# Mutating a nanobody against a bacterial MSP domain protein

The target is an MSP domain-containing protein from Flavipsychrobacter stenotrophus, and the sequence used here may cover just one domain of it.

Target sequence: MSNSIPQVKLANVDSAHTTFATILTNPRLTTGLPNCKVTEFTISFTIKDGKTFGPYPTHGNMLTDEQKIVLKNIRNEHVRILVERINIRCDEQDFQPKNIVLDF

The site centers on a helical stretch of the target from Asp65 to Ile74, which mixes charged and hydrophobic side chains. Around it lie Leu24 in another helix, the strand residues Ile47, Lys51 and Phe53, and the loop residues Asp49, Arg75 and Glu77.

The binder is a 122-residue nanobody, numbered sequentially along its chain.

Starting sequence: QVQLVESGGGSAQPGGSLRLSCAVSGSNVRYMTIGWFRQAPGKQRELVARIKLFLDRTNYADSVKGRFTISRDNGWNTVYLQSNSLKPEDSAVYYCNVERVRPDVDDDEDYWGQGTQVTVSS

Predicted starting complex, target first:
Amino acid sequence: MSNSIPQVKLANVDSAHTTFATILTNPRLTTGLPNCKVTEFTISFTIKDGKTFGPYPTHGNMLTDEQKIVLKNIRNEHVRILVERINIRCDEQDFQPKNIVLDF
Amino acid sequence: QVQLVESGGGSAQPGGSLRLSCAVSGSNVRYMTIGWFRQAPGKQRELVARIKLFLDRTNYADSVKGRFTISRDNGWNTVYLQSNSLKPEDSAVYYCNVERVRPDVDDDEDYWGQGTQVTVSS
């Protein structure tokens, strides 16, 4: 059987096409597979000056209100988003997909 | 709900100093941008100085750079405008303004003080 782990995306985008508006309107992690759900993740934001906000351990597949507020406060900065420690559940099994890195 | 109380206005001689205060209450103060606008008779309200508390970053109008300093206390409850080297053209009603960030894509909320008069004699 294949051991490939489904890729997870935030707001269904990659770094080349990411905007704050795109993430704020679709603040969820998805797998693209109907039998898999993101159950937890940890997110952090780093601005060009090196200041980091987080890490924010999070249950579920949605950014929290606090995380969205932080993102709005830094929307005019150059931001790197790191999503790590991602767990997905596919049927009854858990998998740890690769980290997500988005840049603005 | 955001509440704010302005103080510190009054009269000064040219070259003098005044310190304005804006005490702010409400939830999530650390995510607010707090600042001072001023309005002289017959003129539009203009930004004087503001501080984005979350980033501890400040912006100043060109007309006050080097003379005015915006700062906050360690508790994030009070923002100060130290106004030095005052000129008659600084005479205006000074308003404290608070922007409160919301998690949705909608515009942030704005709150305004009642204003405090600063008068610099000519």

Every structure and outcome below is a computed prediction that no experiment has verified. Each mutant is built from, and compared with, the best design so far, which we call the working design.

## Pro103 to Gln

Changing Pro103 to Gln in the binder's CDR3 is predicted to harm binding. Proline rests against the target's Asp65, Lys68 and Ile69, while glutamine keeps only Asp65. The compact ring probably fits this helix better than a flexible polar chain.

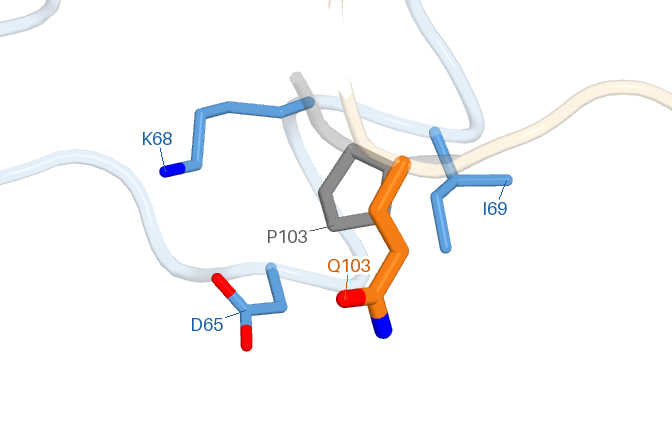
Pro103 to Gln beside target Asp65, Lys68 and Ile69, with the old side chain gray, the new one orange and the target's residues blue. Only one of the repeated predictions is pictured each time, with dashes for its possible hydrogen bonds; only those that persist from model to model count as bonds in the text.

## Tyr31 to Ser and Asp108 to Tyr

With Tyr31 to Ser in CDR1 and Asp108 to Tyr in CDR3, the modelled binder underperforms the working design. Tyr31 hydrogen-bonds to the target's Glu66 and covers Ile69 and Val70; serine offers only a hydrogen bond to Asn73. Position 108 trades a salt bridge with target Lys72 for a graze of Arg75. Either loss could be responsible.

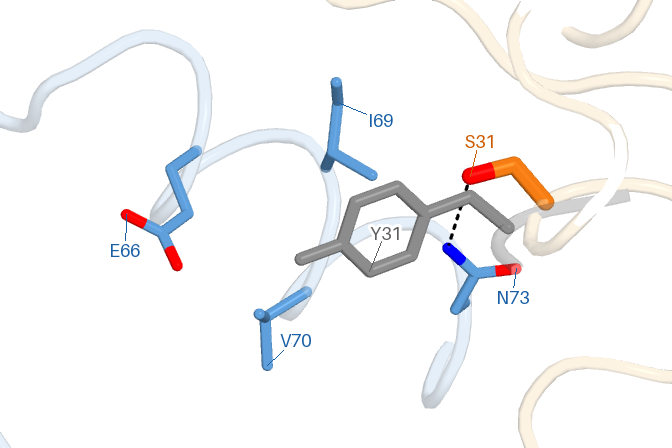
Tyr31 to Ser, with target Glu66, Ile69, Val70 and Asn73.

## Phe54 to Leu

Against the working design, Phe54 to Leu in CDR2 raises predicted affinity. Leucine keeps contact with the target's Phe53, Val70 and Asn73 but gives up Ile74. Meanwhile, binder Tyr31 settles against target Glu66 and gains a backbone hydrogen bond to Asn73, although binder Arg57 loses its salt bridge to Asp49. The smaller side chain may let the neighboring loop seat better. Leu54 joins the working design.

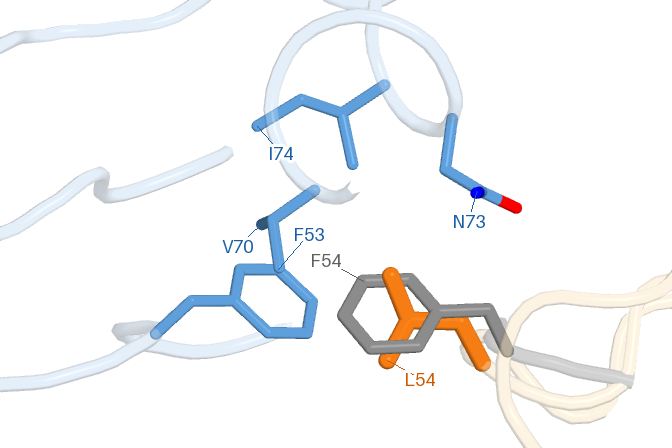
Phe54 to Leu, with target Phe53, Val70, Asn73 and Ile74.

## Val101 to Gln and Arg102 to Phe

Val101 to Gln and Arg102 to Phe alter CDR3, and the predicted grip loosens greatly. In the working design, Val101 lies against the target's Ile69 and Lys72, and Arg102 makes a backbone hydrogen bond to Lys72. The mutant cannot be placed reliably on the target, so contacts cannot tell us which mutation is at fault.

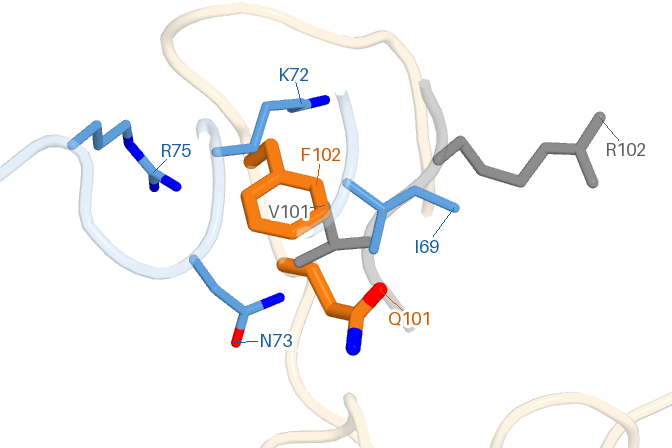
Val101 to Gln and Arg102 to Phe, laid onto the earlier design's pose, with target Ile69, Lys72, Asn73 and Arg75.

## Val101 to Leu and Arg102 to Lys

The mutant carrying Val101 to Leu and Arg102 to Lys is predicted to be on par with the working design. Leucine stays on the target's Lys72 and exchanges Ile69 for Asn73. Lysine preserves the backbone hydrogen bond, and binder Asp107 gains a salt bridge to Lys72. These conservative swaps may each be neutral, or they may cancel. The pair is not kept.

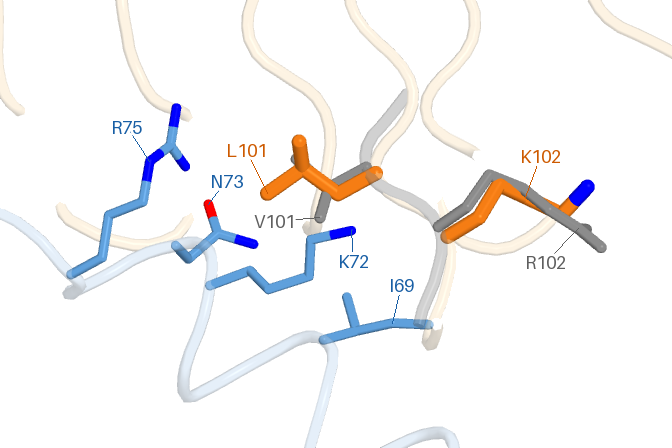
Val101 to Leu and Arg102 to Lys, with target Ile69, Lys72, Asn73 and Arg75.

## Tyr31 to Asn and Pro103 to Met

Given Tyr31 to Asn and Pro103 to Met, binding is expected to fall far short of the working design. Both original rings lean on the target's helix and share Ile69. Removing them together plausibly takes away too much support, but the mutant's placement is too uncertain to read new contacts or divide the blame.

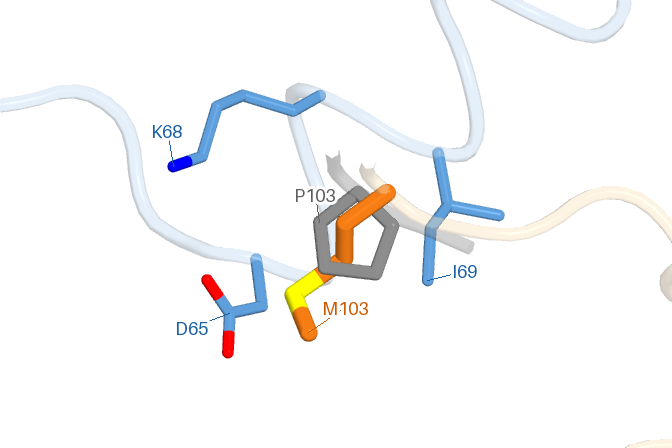
Pro103 to Met, with target Asp65, Lys68 and Ile69.

## Tyr31 to His

For predicted binding, Tyr31 to His is detrimental. Histidine still touches the target's Ile69 but loses Glu66, Val70 and the backbone hydrogen bond to Asn73. Binder Lys52 also comes close to the like-charged target Arg75. A ring alone seems insufficient without tyrosine's reach and hydroxyl.

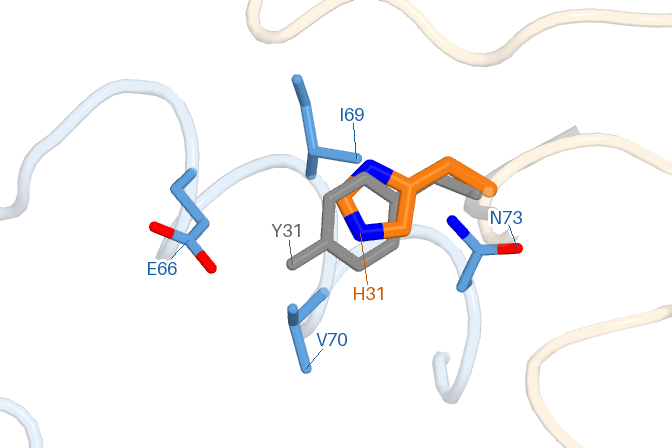
Tyr31 to His, with target Glu66, Ile69, Val70 and Asn73.

## Glu99 to Arg and Arg102 to Lys

With Glu99 to Arg and Arg102 to Lys in CDR3, the binder is predicted to outbind the working design by a wide margin. Position 99 has no lasting target contact before or after, and position 102 keeps its backbone hydrogen bond to target Lys72. The gains lie elsewhere: binder Asp104 and Asp107 form salt bridges with target Lys68 and Lys72, respectively, and binder Lys52 hydrogen-bonds to the backbone of target Asn73.

The pair may reshape CDR3 so that its aspartates face the lysines. The Asp107 bridge also appeared in the earlier Lys102 mutant, but neither mutation is tested alone, so they share the credit. Both enter the working design.

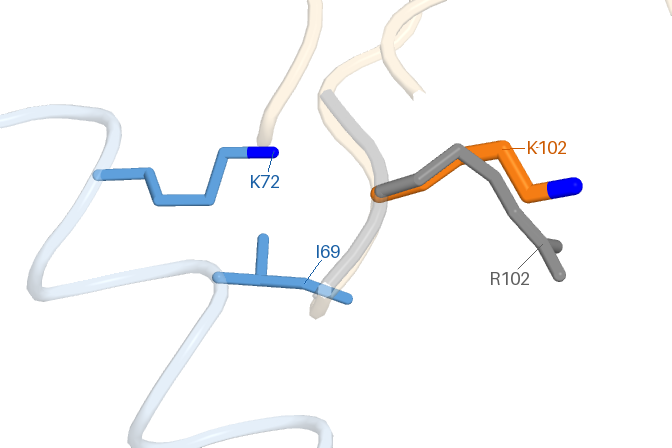
Arg102 to Lys, with target Ile69 and Lys72.

## Lys102 to Ser

Relative to this new working design, Lys102 to Ser sharply lowers predicted affinity. The backbone hydrogen bond to target Lys72 survives, but binder Asp104 and Asp107 lose their salt bridges, and binder Leu55 leaves target Glu77. A long, positive side chain here may help organize the acidic loop.

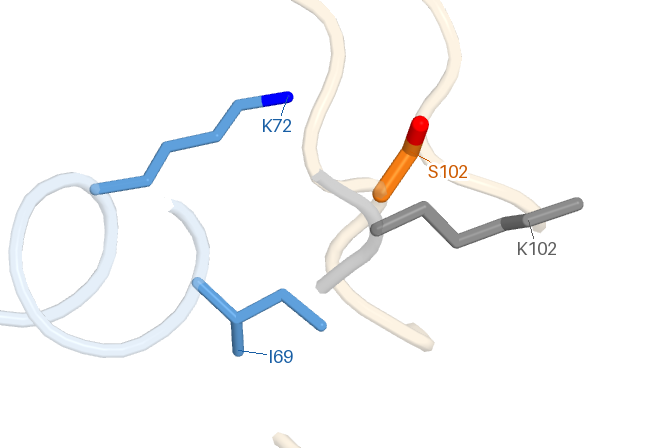
Lys102 to Ser, with target Ile69 and Lys72.

## Arg57 to His and Pro103 to Tyr

Arg57 to His in CDR2 comes with Pro103 to Tyr, and the modelled hold on the target becomes much weaker. Arginine's salt bridge to target Glu77 dwindles to a faint touch from the shorter, mostly neutral histidine. Tyrosine keeps target Asp65 and Lys68 but misses Ile69, which binder Val101 also loses. Both loops suffer, so neither mutation can be singled out.

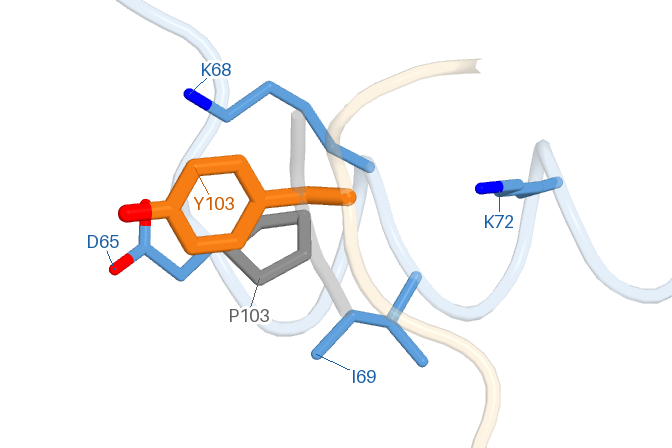
Pro103 to Tyr, with target Asp65, Lys68, Ile69 and Lys72.

## Tyr31 to Arg

Tyr31 to Arg gives a binder predicted to be far looser than the working design. Arginine still lies against the target's Glu66 and Ile69 and keeps the backbone bond to Asn73, but the Glu66 hydrogen bond and Val70 contact disappear. So do the salt bridges from binder Asp104 and Asp107. A flexible, charged chain seems a poor cover for this partly hydrophobic patch.

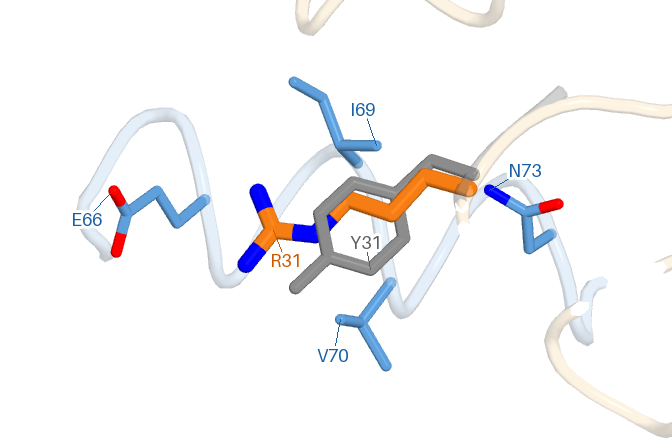
Tyr31 to Arg, with target Glu66, Ile69, Val70 and Asn73.

## Pro103 to Ile

With Pro103 to Ile, we expect binding well below that of the working design. Isoleucine touches the same target residues as proline: Asp65, Lys68 and Ile69. Next door, however, binder Asp104 loses its salt bridge to target Lys68, and its backbone bond to Lys72 passes to binder Val105. This suggests that proline sets the loop's shape as well as supplying surface.

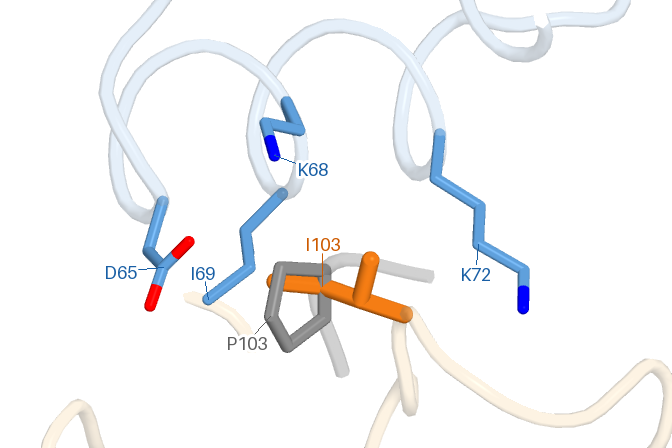
Pro103 to Ile, with target Asp65, Lys68, Ile69 and Lys72.

## Leu54 to Phe

Restoring the starting residue with Leu54 to Phe hurts predicted binding. Phenylalanine regains target Ile74 but loses the backbone hydrogen bond that Leu54 now makes to target Lys51. Binder Tyr31 also loses its bond to target Asn73. This mirrors the earlier swap and suggests that extra bulk here costs backbone fit.

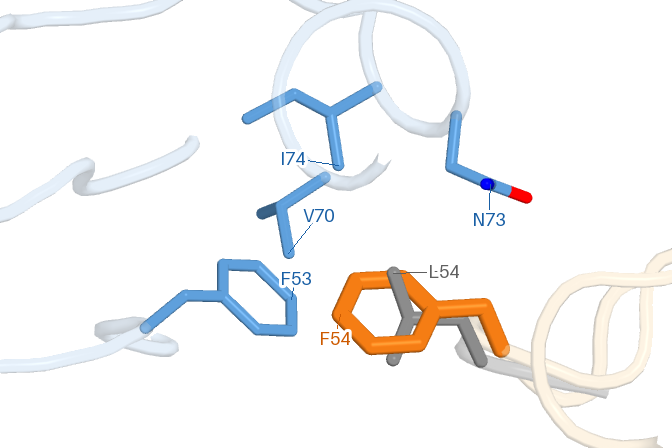
Leu54 to Phe, with target Phe53, Val70, Asn73 and Ile74.

## Asp106 to Gly and Asp108 to Thr

Carrying Asp106 to Gly and Asp108 to Thr, the binder trails far behind the working design in the model. Position 106 only brushes target Lys72 either way, while position 108 goes from a salt bridge with it to no stable contact. Binder Asp104 and Asp107 lose their bridges too. Reduced negative charge and glycine's flexibility could both contribute.

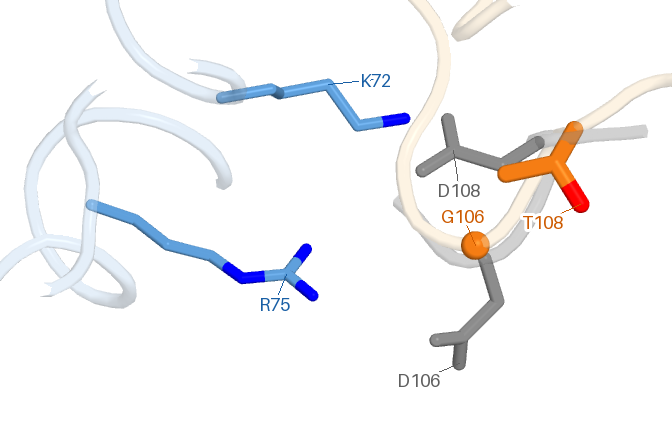
Asp106 to Gly and Asp108 to Thr, with target Lys72 and Arg75.

## Leu54 to Ile and Leu55 to Phe

Taking the working design as baseline, Leu54 to Ile with Leu55 to Phe cuts predicted affinity steeply. Isoleucine keeps all of leucine's contacts, and Phe55 adds target Ile47 to the existing Phe53, Ile74 and Glu77. These local contacts do not explain the result. The loss of the salt bridges from binder Asp104 and Asp107 hints at a wider shift.

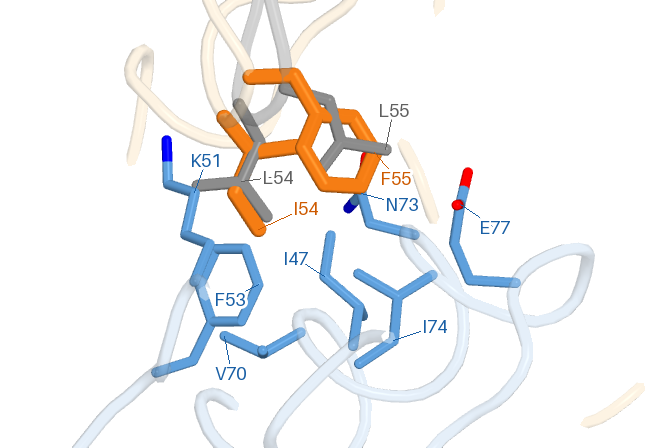
Leu54 to Ile and Leu55 to Phe, with target Ile47, Lys51, Phe53, Val70, Asn73, Ile74 and Glu77.

## Tyr31 to Lys

Tyr31 to Lys is introduced, and the computed grip slackens greatly. Lysine forms a salt bridge with the target's Glu66 and retains Ile69 and the Asn73 backbone bond. Yet it leaves Val70, and binder Asp104 and Asp107 again lose their bridges. Pairing charges with Glu66 apparently cannot replace tyrosine's broad face.

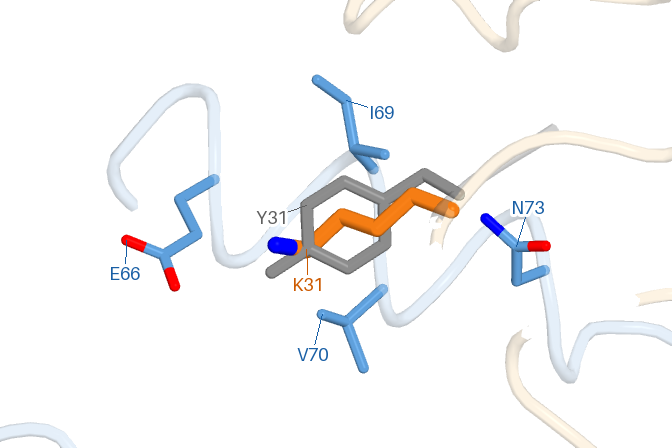
Tyr31 to Lys, with target Glu66, Ile69, Val70 and Asn73.

## Leu54 to Tyr

The Leu54 to Tyr mutant is modelled as binding much more loosely than the working design. Tyrosine keeps target Lys51 and Asn73 but loses the hydrophobic Phe53 and Val70. Binder Tyr31 loses its bond to Asn73, and binder Arg99 approaches the like-charged target Arg75. A large ring with a polar tip probably fits poorly in this space.

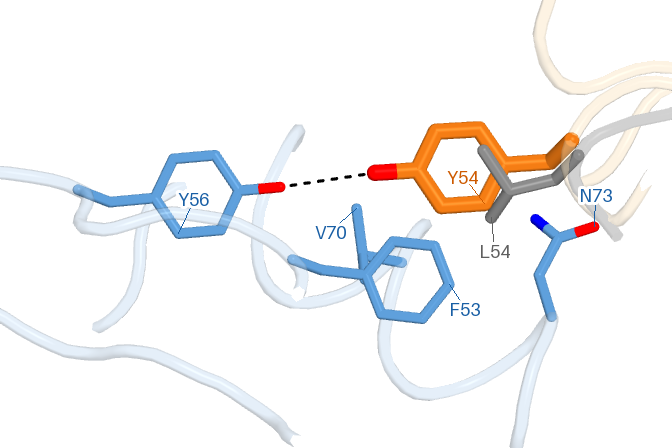
Leu54 to Tyr, with target Phe53, Tyr56, Val70 and Asn73.

## Asp108 to Asn

Given Asp108 to Asn, the mutant is expected to fall well short of the working design. The salt bridge to target Lys72 becomes a hydrogen bond, and the bridges from binder Asp104 and Asp107 vanish. Since asparagine has nearly the same shape as aspartate, the missing charge is the likely cause.

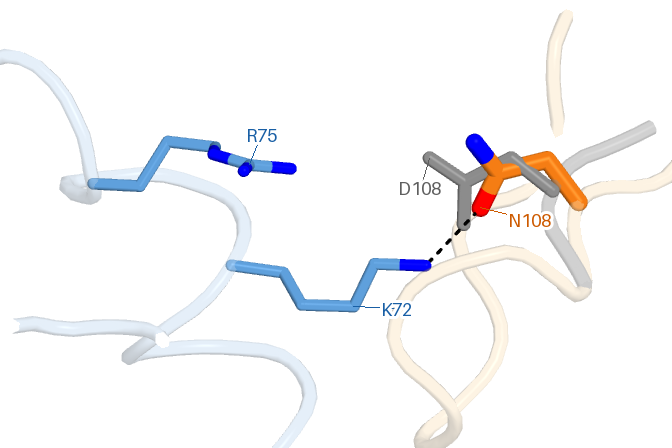
Asp108 to Asn, with target Lys72 and Arg75.

## Tyr31 to Leu and Val101 to Thr

Together, Tyr31 to Leu and Val101 to Thr do heavy damage to predicted binding. Leucine retains only target Ile69, losing Glu66, Val70 and Asn73. Threonine keeps valine's contacts with target Ile69 and Lys72. The visible losses point toward position 31, though placing a hydroxyl at 101 may cost something too.

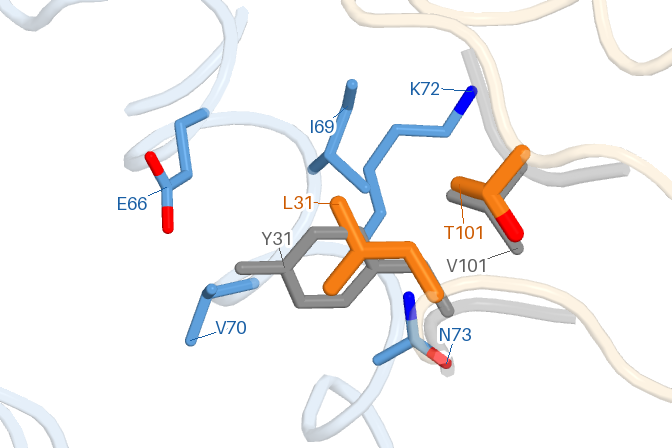
Tyr31 to Leu and Val101 to Thr, with target Glu66, Ile69, Val70, Lys72 and Asn73.

## What this target wants from a binder

The best design carries Phe54 to Leu, Glu99 to Arg and Arg102 to Lys. It is predicted to bind far better than the starting nanobody, and its interface is modelled with confidence.

Final sequence: QVQLVESGGGSAQPGGSLRLSCAVSGSNVRYMTIGWFRQAPGKQRELVARIKLLLDRTNYADSVKGRFTISRDNGWNTVYLQSNSLKPEDSAVYYCNVRRVKPDVDDDEDYWGQGTQVTVSS

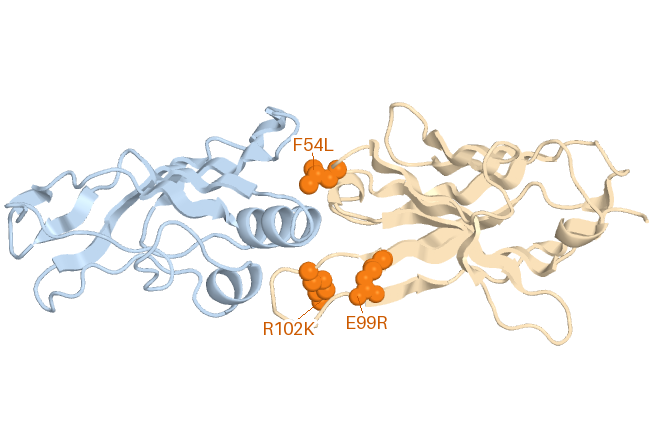
The final complex, with the target pale blue, the binder pale orange and the side chains that differ from the start as orange spheres.

In CDR1, the predictions favor tyrosine at 31, which both covers the target's Ile69 and Val70 and hydrogen-bonds to Glu66. In CDR2, they favor leucine at 54 against target Phe53, Val70 and Asn73. Binder Leu55 extends that hydrophobic patch, while binder Arg30 and Arg57 pair with target Glu66 and Glu77, though none of these three is tested alone.

In CDR3, the predictions favor an acidic loop facing the target's lysines, with Asp104 on Lys68, and Asp107 and Asp108 on Lys72. Pro103 appears to hold its shape, beside an aliphatic residue at 101. Arg99 and Lys102 are favored as a pair and seem to act indirectly.

The predictions argue against replacing Tyr31 or Pro103, placing an aromatic ring at 54, shortening Lys102 to serine or neutralizing Asp108. They also favor judging each mutation across the whole interface, since several mutants keep their local contacts yet lose the CDR3 salt bridges and much of their predicted affinity.